A surface crowded with carboxylates is awkward to bind, because each buried acid needs a polar partner to replace the water it loses. The site on this bacterial DUF4332 domain-containing protein mixes such acids with basic and greasy side chains on helices, next to a glycine-rich loop of exposed backbone. The binder is an antibody Fv. All structures here are predicted, and every verdict on binding comes from scoring those models, not from measurement.

Target: MIAASEIWGKRIGQDDLKIVEGIGPKICELLNNTGINTWSELADTTVERLQEILESAGDSYAIHNPSTWPRQAAMANDAKWSDLKAWQDELDGGKE

Starting Fv: VH: QVQLKESGPGLVAPSQSLSITCTVSGFSLTSYTVHWVRQPPGKGLEWLGVIWRRGSTLYNSALMSRVSISKDNSKSQVFLKMKSLQTDDTAMYYCARVDIPKDQGYESFAYWGQGTSVTVSS VL: QAVVTQESALTTSPGETVTLTCRSSTGAIKTYDLLNWVQEKPDHLFTGLIGGTINRIPGVPARFSGSLIGDKAALTITGAQTEDEAIYFCALRINGPLVFGGGTKLTVL

Predicted starting complex, target first:
Amino acid sequence: MIAASEIWGKRIGQDDLKIVEGIGPKICELLNNTGINTWSELADTTVERLQEILESAGDSYAIHNPSTWPRQAAMANDAKWSDLKAWQDELDGGKE
Amino acid sequence: QVQLKESGPGLVAPSQSLSITCTVSGFSLTSYTVHWVRQPPGKGLEWLGVIWRRGSTLYNSALMSRVSISKDNSKSQVFLKMKSLQTDDTAMYYCARVDIPKDQGYESFAYWGQGTSVTVSS
Amino acid sequence: QAVVTQESALTTSPGETVTLTCRSSTGAIKTYDLLNWVQEKPDHLFTGLIGGTINRIPGVPARFSGSLIGDKAALTITGAQTEDEAIYFCALRINGPLVFGGGTKLTVL
Repeated sequence: MIAASEIWGKRIGQDDLKIVEGIGPKICELLNNTGINTWSELADTTVERLQEILESAGDSYAIHNPSTWPRQAAMANDAKWSDLKAWQDELDGGKE
Repeated sequence: QVQLKESGPGLVAPSQSLSITCTVSGFSLTSYTVHWVRQPPGKGLEWLGVIWRRGSTLYNSALMSRVSISKDNSKSQVFLKMKSLQTDDTAMYYCARVDIPKDQGYESFAYWGQGTSVTVSS
Repeated sequence: QAVVTQESALTTSPGETVTLTCRSSTGAIKTYDLLNWVQEKPDHLFTGLIGGTINRIPGVPARFSGSLIGDKAALTITGAQTEDEAIYFCALRINGPLVFGGGTKLTVL
């Protein structure tokens, strides 16, 4: 059992949506303002609904692809930190 | 025309090292992830590790002291190296490409090499 | 060490529906486990069938479907064909690394 902080090298707050690959500070604020505040809520949000939220927020938001965000949030909500990190590495090509 | 082809030594003596090359064509190693898997005779599949597009790796924890994966993007080659071989390392060895379809939230192992047989015997 | 368990062998007949299962020792399989099903035909011919637990890979016949049944992942072949005689493996991430099941040999008589 490995804590999220050990995997990401920093403290991770409960329900911090920024743990999701693709969600930065601006998108996190947007989602919070639309009523998506927790990992569980994001996990239960459809990709179609996320696309609507992004599109209505403007062109700089509409370019983002939310297709993986609910599944990543579901992993975070269940504390599947090693599996989430491995999935993120697959998505971003093993980045650093 | 996506293809992966493994090439290895065939026969290796116990305690020696194994080198297998996966040569790929029809795609770039800068764009796709490659996994290594083996199948002992009459048994199931065992995952050995992965090399991601940007070159980082993750290995099977039971084997990580003996396994190394690297690649040469310009030669379209992925390399599997294992040390300290024993007879239970006898297997078919495969490389496989991971696909992540555009706008999809999952990965798939659609393309596999034909495998190369490695026998560890004195 | 996590173990992924499959039936060792199943027998079906052409036209029948057969379901293969995949179980994890670490708990219930979820959609986010990104479970893959792969098929091995004679002469070590491997092809992917299902990715993301439920998603049929493009080009795979529609008779193949992935699902969850209780705590297990399932591969269902609706209307089995003689060419479906093969060994079927599931794989999922468990604590980062991939873990394969032992494989199910499907015989179609």

Antibody residues are marked HC (heavy chain) or LC (light chain) and numbered sequentially along each chain; unmarked residues are the target's. Each step modifies the reference, the best design so far, which is initially the starting Fv.

The first step puts tyrosine in place of HC Trp52 and valine in place of LC Asn95. The CDR-H2 tryptophan lies against Asp89, Glu90, Gly93 and Gly94 and hydrogen-bonds to Glu90; the CDR-L3 asparagine bonds to Asp83 through its backbone. Together they are predicted to impair binding severely, and no reliable complex emerges. A smaller ring may cover the glycines less well, though either change could be responsible.

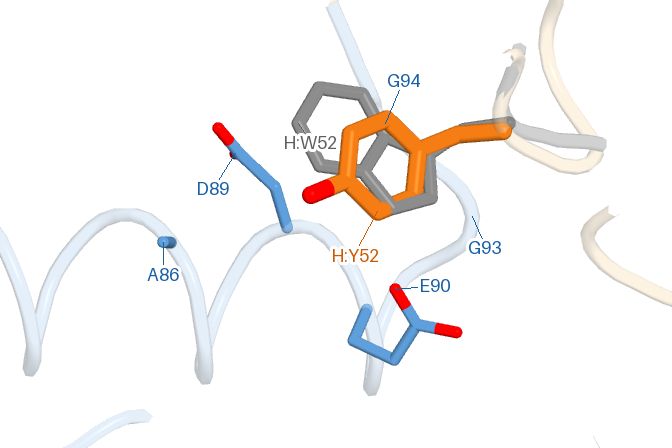
Tyrosine in place of HC Trp52 near Asp89, Glu90, Gly93 and Gly94, with old side chains gray, new ones orange and target residues blue. In every panel, a dashed line is a polar contact in that particular model; the text goes by what most predictions agree on, which may be fewer bonds.

Next, CDR-H3 takes alanine in place of HC Val98, tyrosine in place of HC Asp103 and histidine in place of HC Gly105. The valine grazes Glu90, the aspartate hydrogen-bonds to Asn65, and the glycine backbone bonds to Arg71. This set is predicted to impair binding. The pose is uncertain, but two new rings could crowd a loop that approaches the target closely.

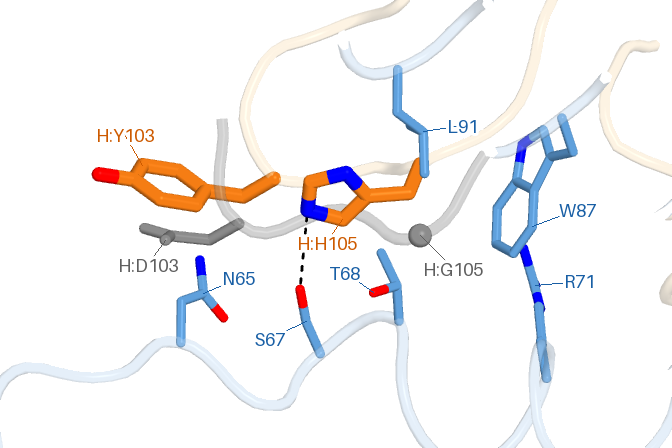
Tyrosine in place of HC Asp103 and histidine in place of HC Gly105, with Asn65, Arg71 and Trp87.

Proline in place of LC Leu34, which rests on Arg71 and Trp87 from CDR-L1, comes with aspartate in place of LC Asn95, the backbone partner of Asp83. Predicted binding is badly impaired, with no trustworthy pose. Proline might distort the loop, and aspartate might repel Asp83.

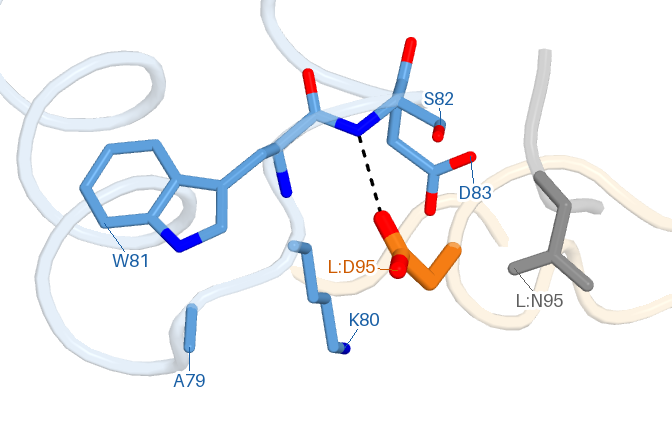
Aspartate in place of LC Asn95, with Lys80, Ser82 and Asp83.

The fourth step tries lysine in place of HC Arg53 and aspartate in place of LC Tyr32. The CDR-H2 arginine hydrogen-bonds to the backbone of Leu91 and Gly93. The CDR-L1 tyrosine spreads over Arg71, Ala74, Met75, Asp78 and Lys80, bonding to Asp78. The pair is predicted to impair binding heavily. No dependable pose shows why, though an acid beside Asp78 and the loss of arginine's multiple donors are both plausible costs.

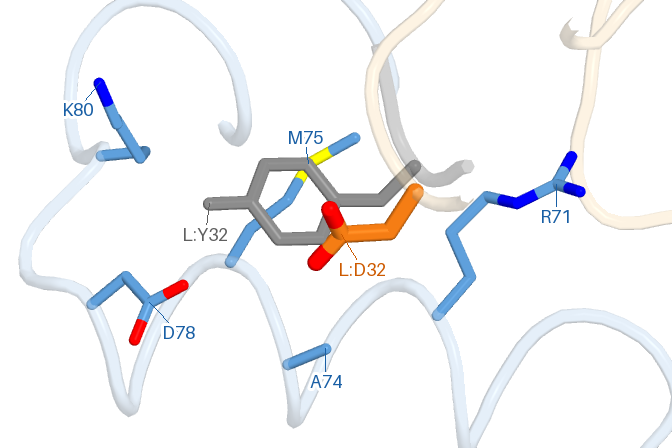
Aspartate in place of LC Tyr32, with Arg71, Met75 and Asp78.

Now come arginine in place of HC Thr33, asparagine in place of HC Val98 and asparagine in place of LC Tyr32. The CDR-H1 threonine sits against Glu90, which the valine brushes, and the tyrosine covers the patch around Met75. A large impairment of binding is predicted, and the docking is unresolved. Arginine may be too long for the space beside Glu90, but its effect is not isolated.

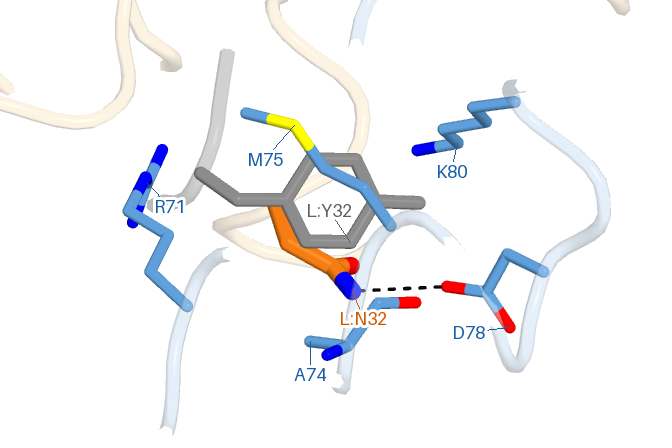
Asparagine in place of LC Tyr32, with Ala74, Met75 and Asp78.

Isoleucine in place of HC Val50 and tryptophan in place of HC Tyr106 alter two marginal contacts, from CDR-H2 to Glu90 and from CDR-H3 to Arg71 and Trp87. Predicted binding is essentially unchanged, so the reference stays. The tryptophan leans on Arg71 and HC Arg54 gains a bond to the Gly94 backbone, while HC Ile100 leaves Leu91 and HC Glu107 leaves Glu90. Gains and losses seem to cancel.

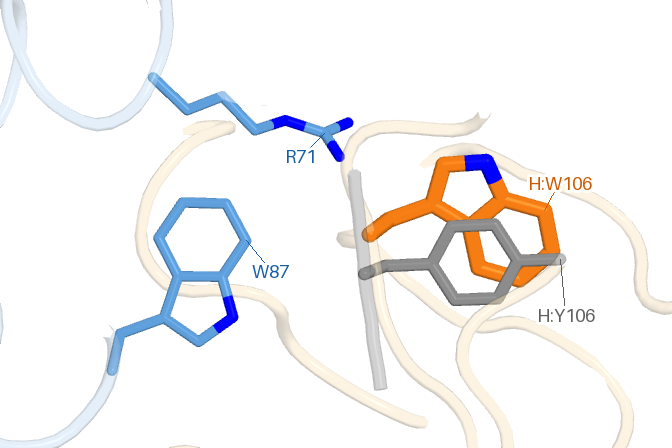
Tryptophan in place of HC Tyr106, with Arg71 and Trp87.

In the seventh step, CDR-L1 receives arginine in place of LC Thr31, which just reaches Arg71, and isoleucine in place of LC Tyr32, the partner of Asp78. This is predicted to impair binding sharply, leaving no credible pose. Isoleucine may suit this partly charged patch poorly, since its side chain cannot hydrogen-bond.

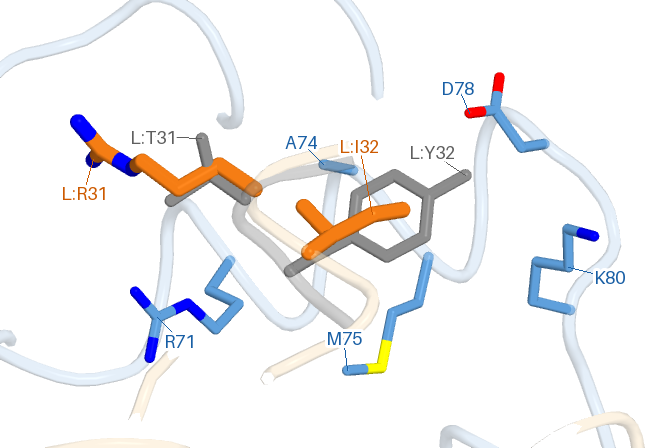
Arginine in place of LC Thr31 and isoleucine in place of LC Tyr32, with Arg71, Met75 and Asp78.

Asparagine in place of HC Thr33, the CDR-H1 residue against Glu90, is then tried alone. It is predicted to improve binding greatly and becomes the reference. Yet the asparagine has no consistent target contact, and the model loses the backbone pairing of HC Arg53 with Gly93, along with the packing of HC Glu107 on Glu90 and LC Tyr32 on Lys80. The contacts do not explain the gain.

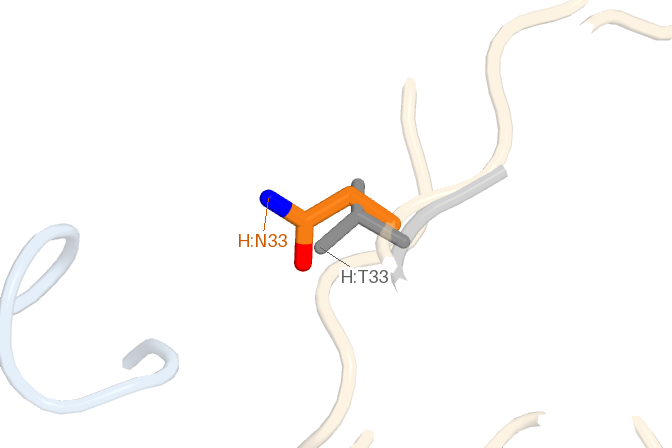
Asparagine in place of HC Thr33, with no target residue near enough to draw.

The ninth step adds lysine in place of HC Arg54 and aspartate in place of HC Glu107. The CDR-H2 arginine bonds to the backbone of Asp92 and Gly93 and touches Gly94; the CDR-H3 glutamate lies near the like charge of Glu90. The combination is predicted to improve binding, and both changes are carried forward. Lysine keeps the same contacts and aspartate remains near Glu90, but HC Asn33 now packs against and hydrogen-bonds to Glu90, and LC Tyr32 regains Lys80. Perhaps the shorter acid lets Glu90 settle against the amide.

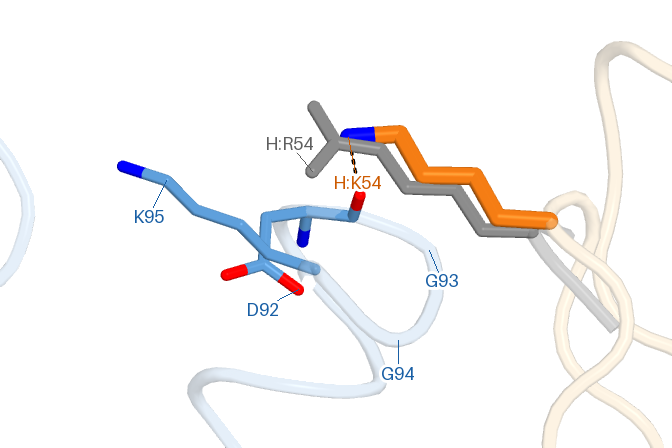
Lysine in place of HC Arg54, with Asp92, Gly93, Gly94 and Lys95.

Leucine in place of HC Arg53, tyrosine in place of HC Ser56 and serine in place of HC Asp103 follow. The arginine now bonds to the Asp92 backbone and lies on Gly93, the CDR-H2 serine skims Gly94, and the aspartate holds Asn65. Binding is predicted to be far weaker, and the model finds no firm arrangement. One likely cost is that leucine's side chain offers backbone carbonyls no donor.

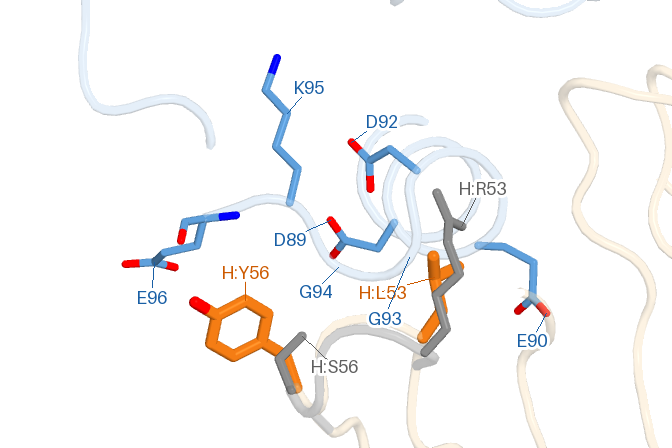
Leucine in place of HC Arg53 and tyrosine in place of HC Ser56, with Asp92, Gly93 and Gly94.

The next step is isoleucine in place of LC Arg93, a CDR-L3 residue that rests on Trp87 and forms a salt bridge with Glu90. On its own, this is predicted to impair binding drastically. Isoleucine makes no lasting contact, and a new bond from the LC Gly52 backbone to Arg71 does not compensate. Glu90 probably needs the countercharge, especially with HC Asp107 nearby.

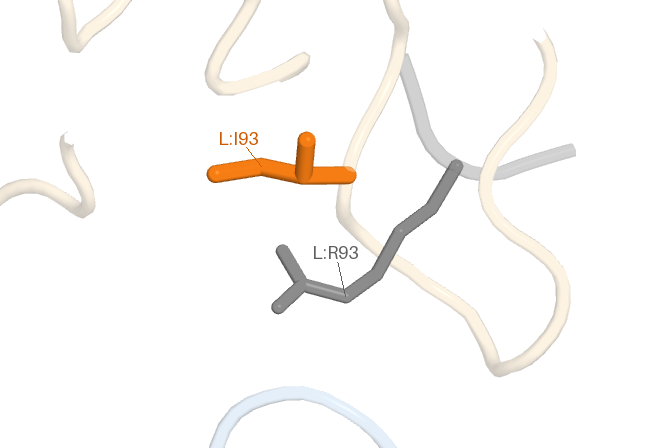
Isoleucine in place of LC Arg93, with no target residue near enough to draw.

The twelfth step combines leucine in place of HC Trp52, threonine in place of HC Arg53 and methionine in place of LC Leu34. The two HC residues hold the stretch from Asp89 to Gly94, while LC Leu34 touches Arg71, Met75 and Trp87. The predicted impairment of binding is large. The new leucine keeps Asp89 and Glu90 but misses both glycines, and the threonine and methionine make only glancing contacts. HC Asn33 and HC His35 also lose their bonds to Glu90, which suggests a general loosening of the interface.

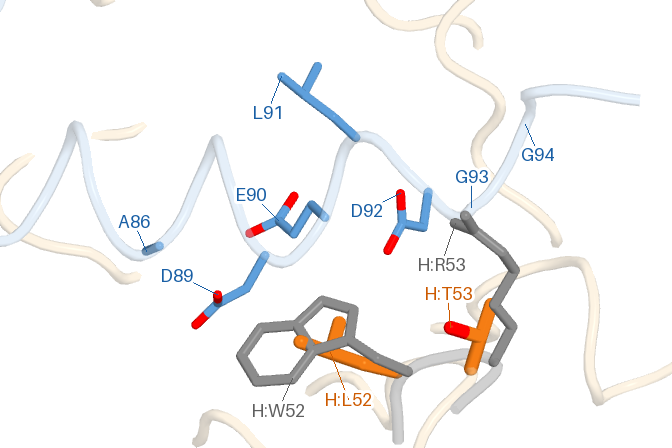
Leucine in place of HC Trp52 and threonine in place of HC Arg53, with Asp89, Glu90, Gly93 and Gly94.

Then come methionine in place of HC Val98, serine in place of LC Tyr32 and asparagine in place of LC Pro97. The valine now packs against Glu90, the tyrosine covers Ala74, Met75, Asp78 and Lys80, and the CDR-L3 proline has no regular contact. These are predicted to improve binding, and all three enter the reference. Methionine stays on Glu90, serine meets Arg71, and asparagine grazes Asp83. LC Lys30 forms a salt bridge with Asp78, LC Asp33 exchanges its closeness to Asp83 for a bridge with Lys80, and the LC Gly52 backbone bonds to Arg71. Removing the ring may let these charges pair, although no change can be credited alone.

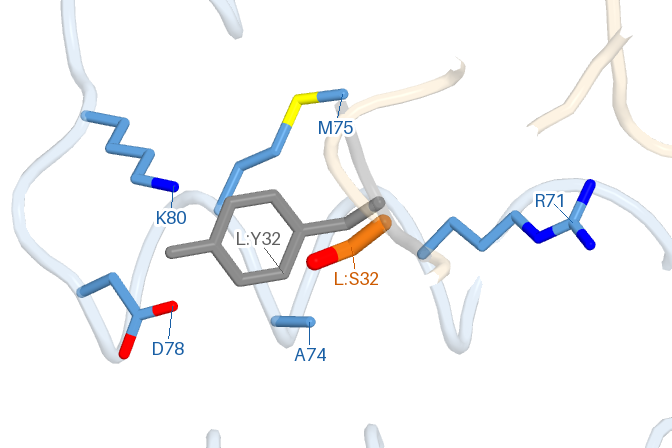
Serine in place of LC Tyr32, with Arg71, Asp78 and Lys80.

The fourteenth step tests arginine in place of HC Lys54, which bonds to the Asp92 and Gly93 backbone, and arginine in place of LC Thr31, at the edge of Arg71. Predicted binding holds about level, and neither is kept. HC Arg54 preserves those bonds and adds contact with Lys95. LC Arg31 reaches Ala43, pairs with Asp44 and bonds to Arg71 through its backbone. LC Ser32 shifts to Ala74, Met75 and Asp78, while the LC Lys30 bridge and a bond from LC Asn55 to Arg71 disappear. It looks like an even trade.

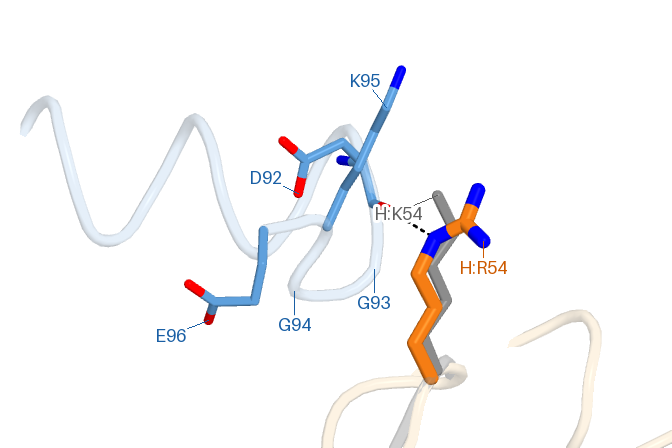
Arginine in place of HC Lys54, with Asp92, Gly93 and Lys95.

Tryptophan in place of LC Asp33 alters the CDR-L1 residue that pairs with Lys80. This single change is predicted to impair binding severely, and no convincing complex forms. The lost salt bridge, the added bulk or both could account for it.

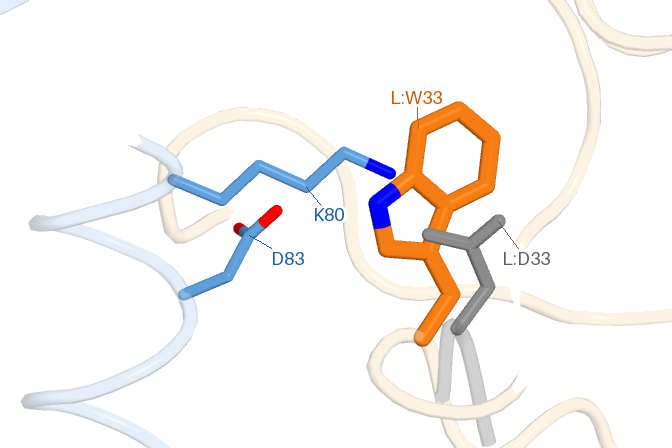
Tryptophan in place of LC Asp33, with Lys80 and Asp83.

The best design is therefore that of the thirteenth step, which is confidently modelled and predicted to bind far better than the start. Its changes are HC Asn33, Lys54, Met98 and Asp107, and LC Ser32 and Asn97.

Final Fv: VH: QVQLKESGPGLVAPSQSLSITCTVSGFSLTSYNVHWVRQPPGKGLEWLGVIWRKGSTLYNSALMSRVSISKDNSKSQVFLKMKSLQTDDTAMYYCARMDIPKDQGYDSFAYWGQGTSVTVSS VL: QAVVTQESALTTSPGETVTLTCRSSTGAIKTSDLLNWVQEKPDHLFTGLIGGTINRIPGVPARFSGSLIGDKAALTITGAQTEDEAIYFCALRINGNLVFGGGTKLTVL

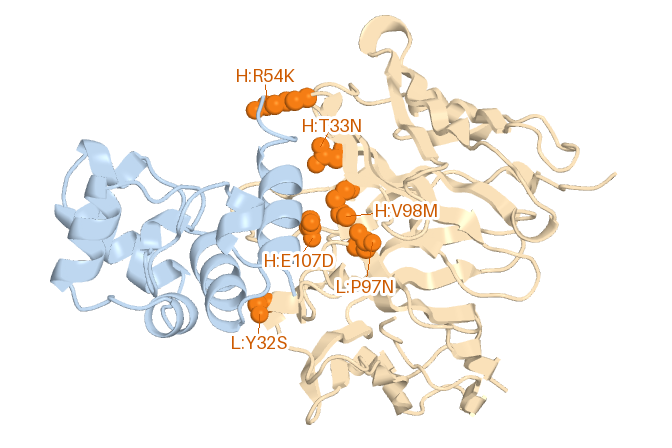
The final complex, with the target pale blue, the Fv pale orange and the changed side chains as orange spheres.

The predictions favor surrounding Glu90 with a positive charge from LC Arg93 and hydrogen bonds from HC Asn33 and HC His35. Along the glycine-rich loop they favor the broad ring of HC Trp52, arginine at HC 53, and either lysine or arginine at HC 54. CDR-L1 does best with complementary charges, LC Lys30 for Asp78 and LC Asp33 for Lys80, beside a small polar residue at LC 32 and leucine at LC 34 against Met75 and Trp87. The clearest things to avoid are hydrophobic replacements for LC Arg93 and LC Asp33. On weaker evidence, from combined changes, the models also disfavor shrinking HC Trp52 or HC Arg53, adding rings at HC 103 and 105, and placing new acids beside Asp78 or Asp83.